# Lab notebook: a nanobody on a mixed greasy and charged strand face

The target is a DUF4440 domain-containing protein from Bacteria candidate phyla. The site is a chemical patchwork: strands present leucine and isoleucine side chains, arginines crowd along one side, and loops add acidic residues, glycines and prolines. A binder has to cover the greasy surface without burying charge that it cannot satisfy. Everything below, structures and binding effects alike, is computed; nothing has been measured.

The binder is a nanobody, numbered sequentially along the chain shown rather than by an antibody scheme.

Target sequence: MPARTPEDCDRLFAEHVNAGDLEALLALYEPGCSLVPADGGVATGHAAIREVLGRLVAMRPAIRTEIVKTLRTGDDLAIVYNDWSMTAKHADGTPIERSGKALEIVRRRADGTWRFAIDDPFARG

Starting binder sequence: QVQLVESGGGLVQAGGSLRLSCAASGSTDSINIMGWYRQAPGKQRDFLAVIRYDGDTNYADSVKGRFTISRDNAKNTAYLQMNSLKVEDTAVYYCAAWARSDKARTYWGQGTQVTVSS

Computed backbone of the complex, before any changes:
């Protein structure tokens, strides 16, 4: 289902990544969104973001999220602080555990759904 | 369309201060959030600070107490006051902005170089 609140973006992200649904994940991102990965430069736009998300999904992650703060501006823009944790596996089966404190900016689109304008998973730690 | 132009970068000795400016022009009436990032060669682009139109601010832990973001809404300009600069603050500093409505993107400036020498 589409995101109906700023916080839904993170809930649906966790749901879709845990299901391995790359297309549903990508749909949470605006066409001009910037994703700030842990390595490399900023991924801007769906083509670059798909490649980052594809590598994430390939690790078969399980992600949990906790929304710490939501700062709305009017009815169409928000900053969301998301503290997240993840378990996953390297290609050789070696376990991965990771966590981060994200800063996300989300925007309500004309169709009433919310999508990421920037996703910075490690912005606050 | 919105254009962001950073200025105020340069060479500074460790312990010194710089003030960066980011002037927004174009269709600026809807810009609500402005922020600063930086990127050193070979590293990820790092979040530094954001400020909302009402003045509310948020900072990366690494720069709290040393950097202050502010804005002048009449000039559509954000500032980053950087104090107690260290060699590891050397980077290209980028301004970012987000509008309230209908432009599906983050706006990025072209960046301004800050070099901190020992």
């Amino acid at each position: 289902m589409p995101a109906r609140t700023p916080e839904d973006c993170d809930r649906l992200f966790a749901e879709h990544v845990n299901a391995g649904d790359l297309e549903a994940l990508l749909a949470l991102y605006e066409p001009g969104c910037s994703l700030v990965p842990a390595d490399g430069g900023v991924a801007t736009g769906h083509a670059a973001i798909r490649e980052v998300l594809g590598r994430l999904v390939a690790m078969r992650p399980a992600i949990r999220t906790e929304i710490v703060k939501t700062l709305r501006t009017g009815d169409d823009l928000a900053i969301v602080y998301n503290d997240w944790s993840m378990t996953a596996k390297h290609a050789d089966g070696t376990p991965i555990e990771r966590s981060g404190k994200a800063l996300e900016i989300v925007r309500r689109r004309a169709d009433g759904t919310w999508r990421f304008a920037i996703d910075d998973p490690f912005a606050r730690g | 369309q919105v254009q962001l132009v950073e200025s105020g970068g340069g060479l500074v000795q460790a312990g010194g201060s710089l003030r960066l400016s980011c002037a927004a022009s174009g269709s600026t009436d809807s810009i609500n959030i402005m922020g600063w990032y930086r990127q050193a060669p070979g590293k990820q682009r790092d979040f530094l600070a954001v400020i909302r139109y009402d003045g509310d601010t948020n900072y990366a832990d690494s720069v709290k107490g040393r950097f202050t973001i502010s804005r002048d809404n009449a000039k559509n300009t954000a500032y980053l006051q950087m104090n107690s600069l260290k060699v590891e603050d050397t980077a290209v500093y980028y301004c970012a902005a987000w509008a309230r409505s209908d432009k599906a993107r983050t706006y990025w400036g072209q960046g301004t170089q800050v070099t901190v020498s020992s």

In the starting model, binder W98 lies on the target's I105 and I118, and I33 covers L77, I79 and I105. Binder N32 and R52 hydrogen-bond to T73, N58 does so to Y81, and R100 forms a salt bridge with D76. The CDR3 backbone adds hydrogen bonds to E30, G32 and R107. This design is the first reference.

## R to Y at position 52, N to F at position 58

This mutant places two aromatic rings in CDR2. It is strongly disfavored by the calculation, and the reference stands. In the reference, R52 hydrogen-bonds to T73 and to the backbone of R72 and lies against I79, while N58 bonds to and packs against Y81. The mutant has no reliably modelled placement, so its new contacts cannot be read. Two bulky rings may be more than this edge accommodates, but the pair does not show which mutation matters.

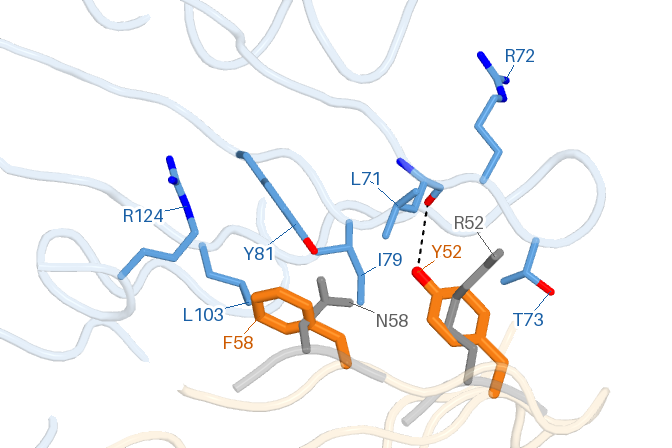
R to Y at position 52 and N to F at position 58, with the old side chains in gray, the new ones in orange and target residues including R72, T73, I79 and Y81 in blue. Only one of the repeated predictions is pictured each time, with dashes for its possible hydrogen bonds; the text follows the consensus of the predictions, so the two can differ.

## A to L at position 99

Here a small CDR3 residue becomes a larger, greasy one. The mutant is much less likely to bind, by the model, and is not kept. A99 uses its backbone to hydrogen-bond to the target's R107; for L99 no dependable pose emerges. The mutation leaves the backbone's chemistry in place, so the likelier problem is the added greasy bulk beside a charged arginine.

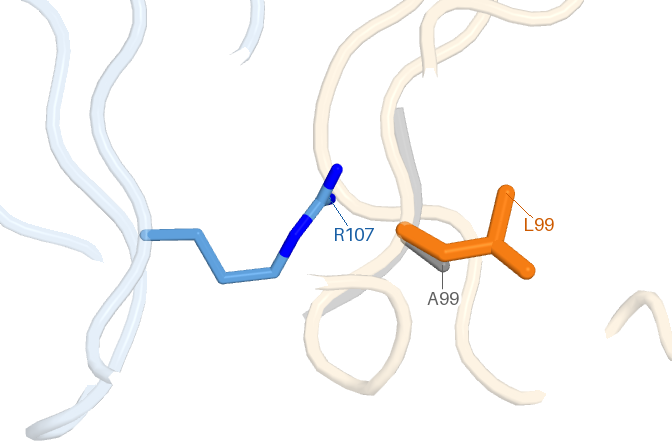
A to L at position 99 beside the target's R107, with the mutant laid onto the earlier design's pose.

## N to Y at position 58

Tyrosine replaces asparagine at the CDR2 position facing Y81. The calculation neither favors nor disfavors it: the mutant is about level with the reference, which stays. N58 hydrogen-bonds to Y81 and packs there. Y58 loses that bond but spreads over Y81, L103 and R124. The wider aromatic contact probably offsets the lost polar one.

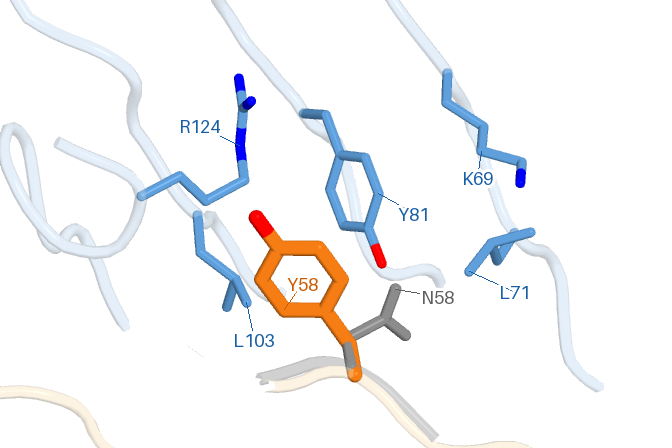
N to Y at position 58, with the target's Y81, L103 and R124 among the residues drawn.

## A to Y at position 104

A large aromatic side chain takes the place of a methyl group in CDR3. This mutant is disfavored by the calculation, and the reference is unchanged. A104 sits against the target's E30 and P31 and shares a backbone hydrogen bond with G32. With Y104 the model cannot place the binder with confidence. The ring may simply be too large for a spot that alanine fills closely.

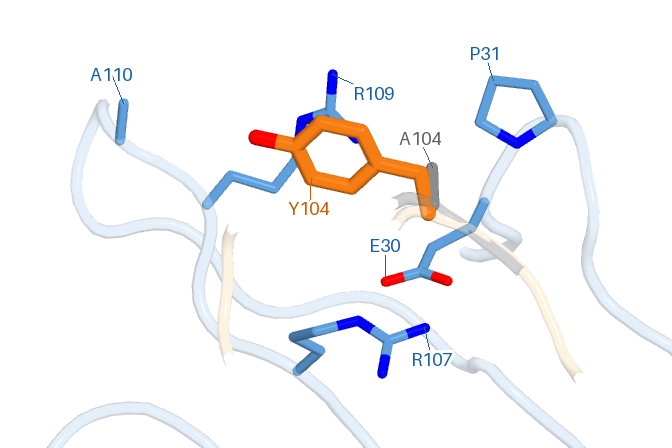
A to Y at position 104, near the target's E30, P31, R107 and R109.

## I to V at position 33, D to T at position 56

One mutation trims a CDR1 side chain; the other removes a negative charge from CDR2. Together they make the mutant far less likely to bind, by the model, and neither is carried forward. I33 covers the target's L77, I79 and I105, whereas D56 only grazes L71. No trustworthy pose shows what replaces these contacts. Valine's smaller greasy surface is a plausible cause, though the pairing leaves the effect of each mutation unresolved.

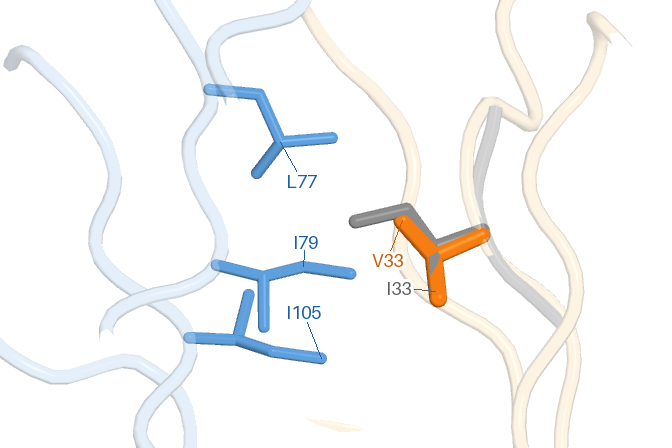
I to V at position 33, with the target's L77, I79 and I105 drawn and the mutant laid onto the earlier design's pose.

## W to S at position 98

The mutation swaps the large CDR3 tryptophan for a small polar serine. It is heavily disfavored by the calculation, so W98 remains. In the reference, W98 packs against I105 and I118 of the target. The mutant's placement is too uncertain to list new contacts. Serine has little nonpolar surface to offer two isoleucines, which probably accounts for the result.

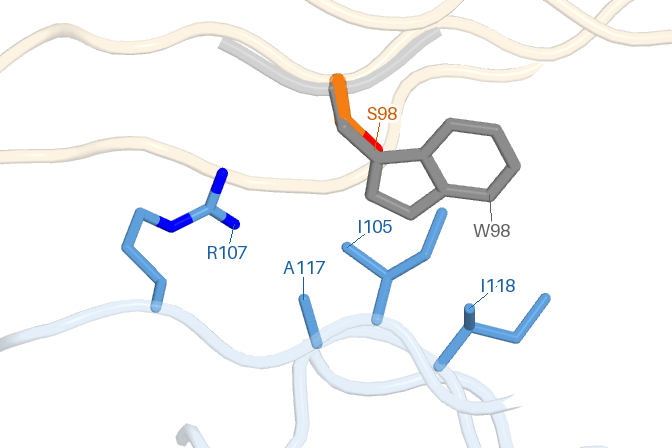
W to S at position 98 near the target's I105, R107, A117 and I118, with the mutant laid onto the earlier design's pose.

## W to F at position 98

Phenylalanine keeps an aromatic ring at the same position but is smaller. By the model, this mutant too is much less likely to bind, and the reference holds. The contacts at stake are again those of W98 with I105 and I118, and again no firm pose replaces them. Being aromatic does not appear to be enough; the likely shortfall is the size of the greasy surface.

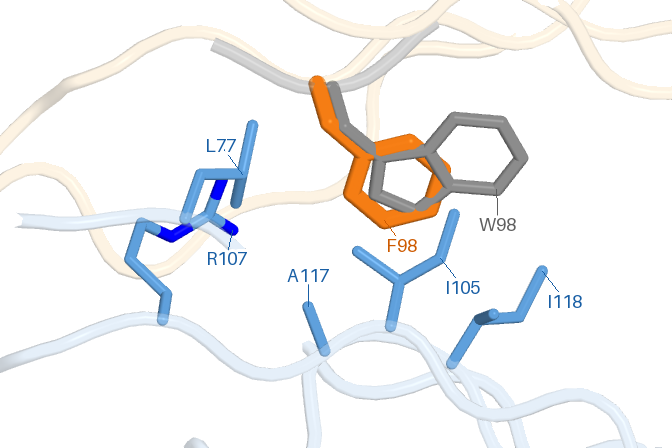
W to F at position 98, with the target's L77, I105, R107, A117 and I118.

## R to W at position 105

A charged CDR3 side chain gives way to a broad aromatic one. The mutant is disfavored by the calculation and is set aside. R105 packs on the target's G32, and its backbone hydrogen-bonds to E30 and R107. W105 yields no settled pose. Since those hydrogen bonds come from the backbone, losing the arginine side chain does not directly explain the result; the contacts leave the cause open.

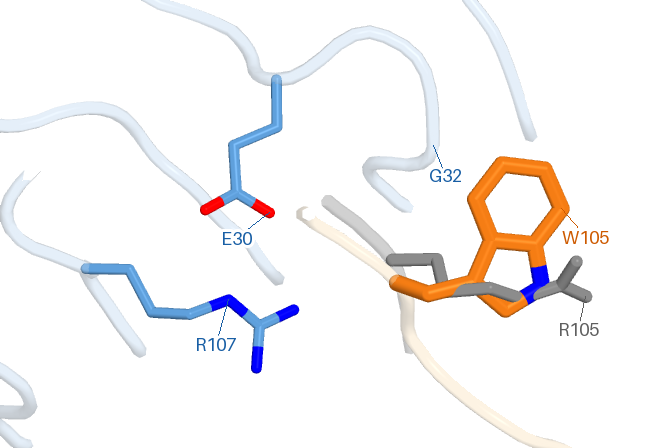
R to W at position 105, with the target's E30, G32 and R107.

## N to R at position 58, R to K at position 105

This mutant adds a positive charge in CDR2 and exchanges one positive side chain for another in CDR3. It is strongly disfavored by the calculation, and neither mutation is kept. The reference contacts are N58 with Y81, and R105 with E30, G32 and R107; the mutant's own pose is unreliable. R58 would bring positive charge near the target's R124, a possible source of repulsion, but the two effects cannot be separated.

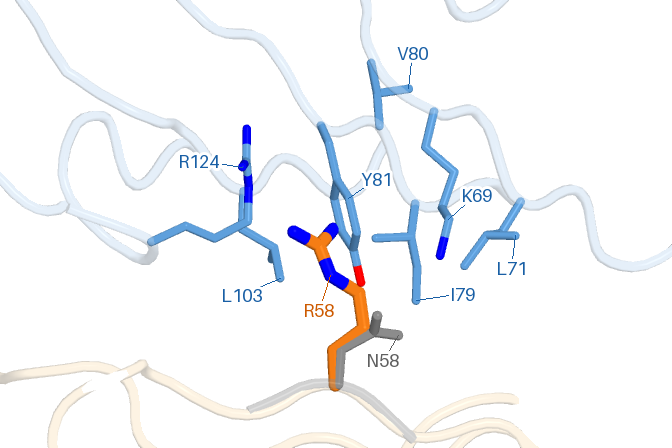
N to R at position 58, with the target's Y81, L103 and R124 among the residues drawn and the mutant laid onto the earlier design's pose.

## N to P at position 32

Proline replaces a polar asparagine in CDR1. The mutant is more likely to bind, by the model, and becomes the new reference. N32 had hydrogen-bonded to T73 and packed on T73 and L77. P32 keeps only the L77 contact, while binder V50 now reaches I79. A nonpolar side chain probably suits L77 better than asparagine does, enough to outweigh the lost hydrogen bond.

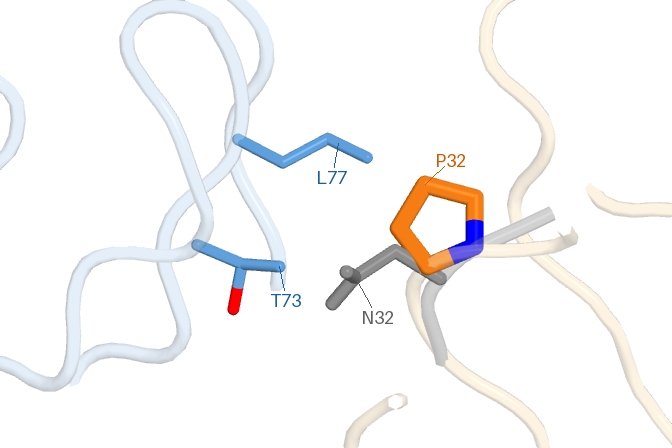
N to P at position 32, with the target's T73 and L77.

## A to P at position 99

With P32 in place, proline is now placed in CDR3. This mutation is favored by the calculation, and the reference now carries P32 and P99. The backbone hydrogen bond from position 99 to the target's R107 survives, while binder Y37 no longer packs on D120. The contact list shows no gain to explain the preference; proline's rigidity may help hold the loop in its binding shape.

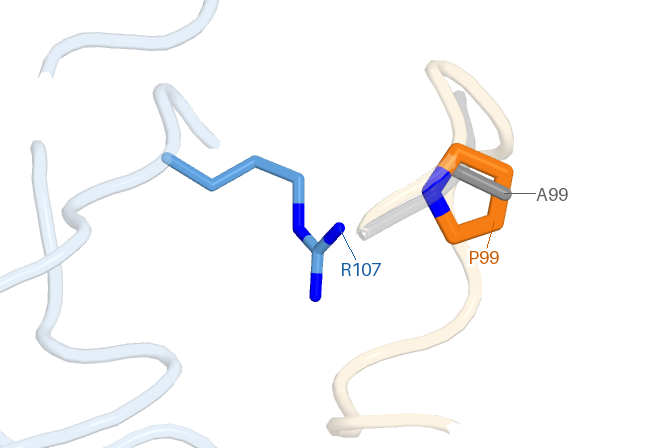
A to P at position 99, with the target's R107.

## N to V at position 58

Position 58 receives a compact, greasy side chain. The mutant is more likely to bind, by the model, and V58 joins P32 and P99 in the reference. The hydrogen bond from N58 to Y81 disappears, but V58 packs on both Y81 and L103. Elsewhere, binder T106 gains a backbone hydrogen bond with G32. Valine's nonpolar surface probably matches L103 better than asparagine's polar one.

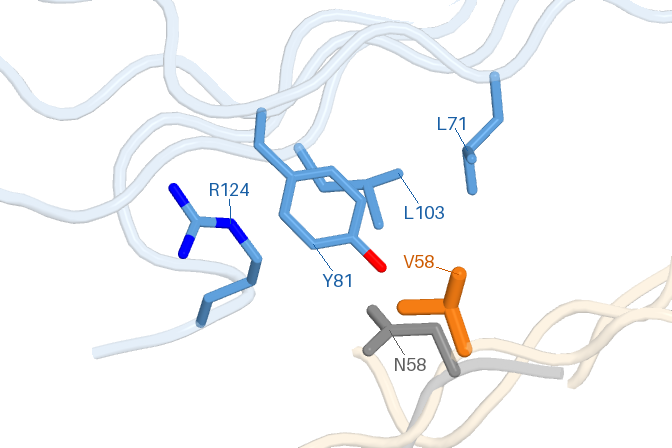
N to V at position 58, with the target's L71, Y81, L103 and R124.

## S to D at position 101

This mutation introduces a negative charge into CDR3, on an arginine-rich side of the site. The calculation sees essentially no difference, so S101 stays. S101 packs on the target's R107, but D101 makes no lasting contact with the target. Binder Y53 gains T73, while K103 loses its backbone hydrogen bond to R107. The potential attraction between aspartate and arginine is evidently not realized in this pose.

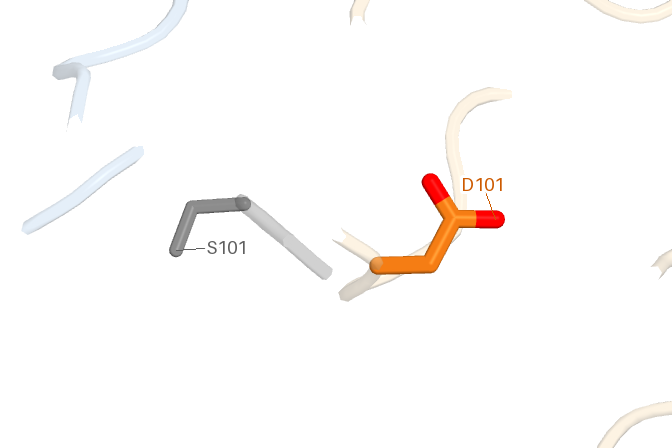
S to D at position 101, with the old binder laid onto the new pose and no target residue close enough to be drawn.

## W to I at position 98, S to P at position 101

Isoleucine replaces the tryptophan while proline replaces the nearby serine. The mutant is strongly disfavored by the calculation, and both original residues remain. I98 still packs on I105 and I118, and P101 touches D76 as well as R107. T106 gains I118, but Y37 loses it, A104 loses E30, and K103 loses its backbone bond to R107. Isoleucine's smaller surface may contribute, but the paired mutations prevent a firm assignment.

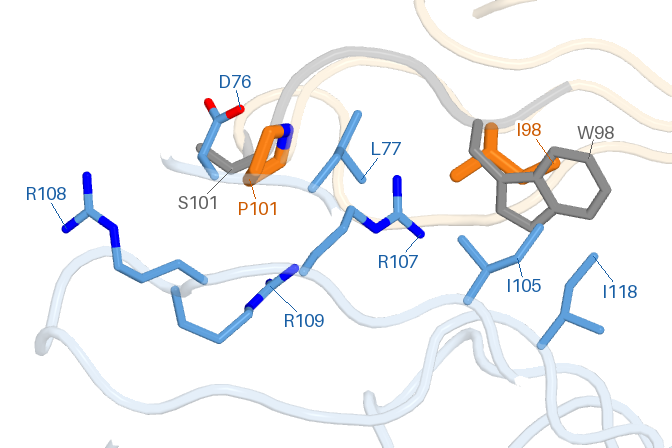
W to I at position 98 and S to P at position 101, with target residues including D76, I105, R107 and I118.

## R to S at position 52

A long, charged CDR2 side chain becomes a short, neutral one. Predicted binding is about unchanged, and the reference keeps R52. In that reference, R52 hydrogen-bonds to the backbone of R72 and packs on I79. S52 makes only a slight contact with T73, though binder I33 now packs there too. That added contact may partly compensate for what arginine gave up.

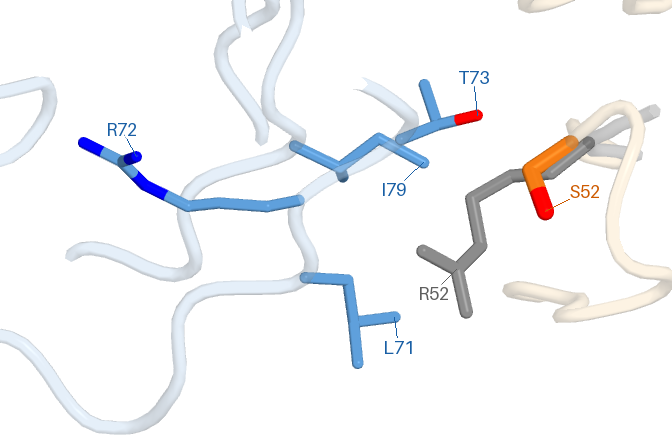
R to S at position 52, with the target's L71, R72, T73 and I79.

## R to S at position 100, A to L at position 104

One CDR3 mutation removes a positive charge; the other enlarges a greasy side chain. The mutant is favored by the calculation, and both changes enter the reference. By this stage R100 has only light contact with D76 and R107, and S100 likewise just grazes D76 and L77. L104 packs on P31 and keeps the backbone hydrogen bond with G32, but loses E30. Binder I33 and R52 both gain T73, while K103 loses its backbone bond to R107. Leucine's nonpolar surface may suit P31, although the benefit cannot be assigned to either mutation alone.

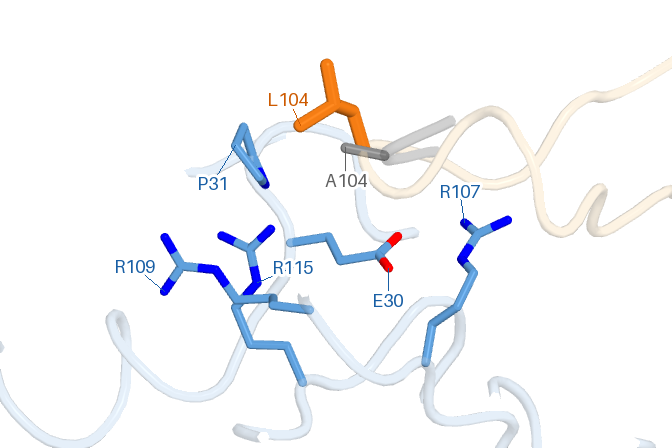
A to L at position 104, with the target's E30, P31, R107, R109 and R115.

## The final reference

This last mutant is the overall best. It carries P32, V58, P99, S100 and L104, and by the model is far more likely to bind than the starting design.

Final binder sequence: QVQLVESGGGLVQAGGSLRLSCAASGSTDSIPIMGWYRQAPGKQRDFLAVIRYDGDTVYADSVKGRFTISRDNAKNTAYLQMNSLKVEDTAVYYCAAWPSSDKLRTYWGQGTQVTVSS

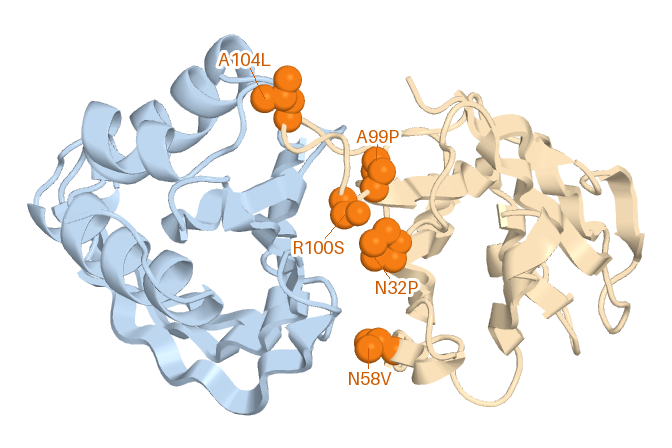
The whole final complex, with the target in pale blue, the binder in pale orange and the side chains that differ from the start as orange spheres.

## What this target wants from a binder

The predictions favor a greasy center with compact support around it. W98 is the clearest anchor, over the target's I105 and I118. Serine and phenylalanine are each strongly disfavored there, as is isoleucine when paired with a second mutation, so a full-sized tryptophan is the safest choice. I33 covers L77, I79 and I105, and also T73 in the final model; a large aliphatic side chain looks suitable, though valine was tried only alongside another change.

Position 58 favors compact, nonpolar valine against Y81 and L103. Tyrosine is tolerated; phenylalanine and arginine appear only in disfavored pairs, so their own effects remain uncertain. At position 32, proline against L77 is preferred to asparagine despite losing a hydrogen bond.

In CDR3, position 99 favors proline over alanine and disfavors leucine, while its backbone bonds to R107. Position 104 accepts leucine beside P31 in a favored pair, but tyrosine is disfavored. Arginine is best kept at 105: tryptophan is disfavored, and lysine was tested only in a poor pair. In the final model, K103 forms a salt bridge with D76, a sensible use of positive charge here.

Position 52 is more forgiving, since serine alone changes little. The predictions advise against shrinking W98, adding bulk at 99 or a large ring at 104, and assuming that every new charge or hydrogen bond will pay for itself.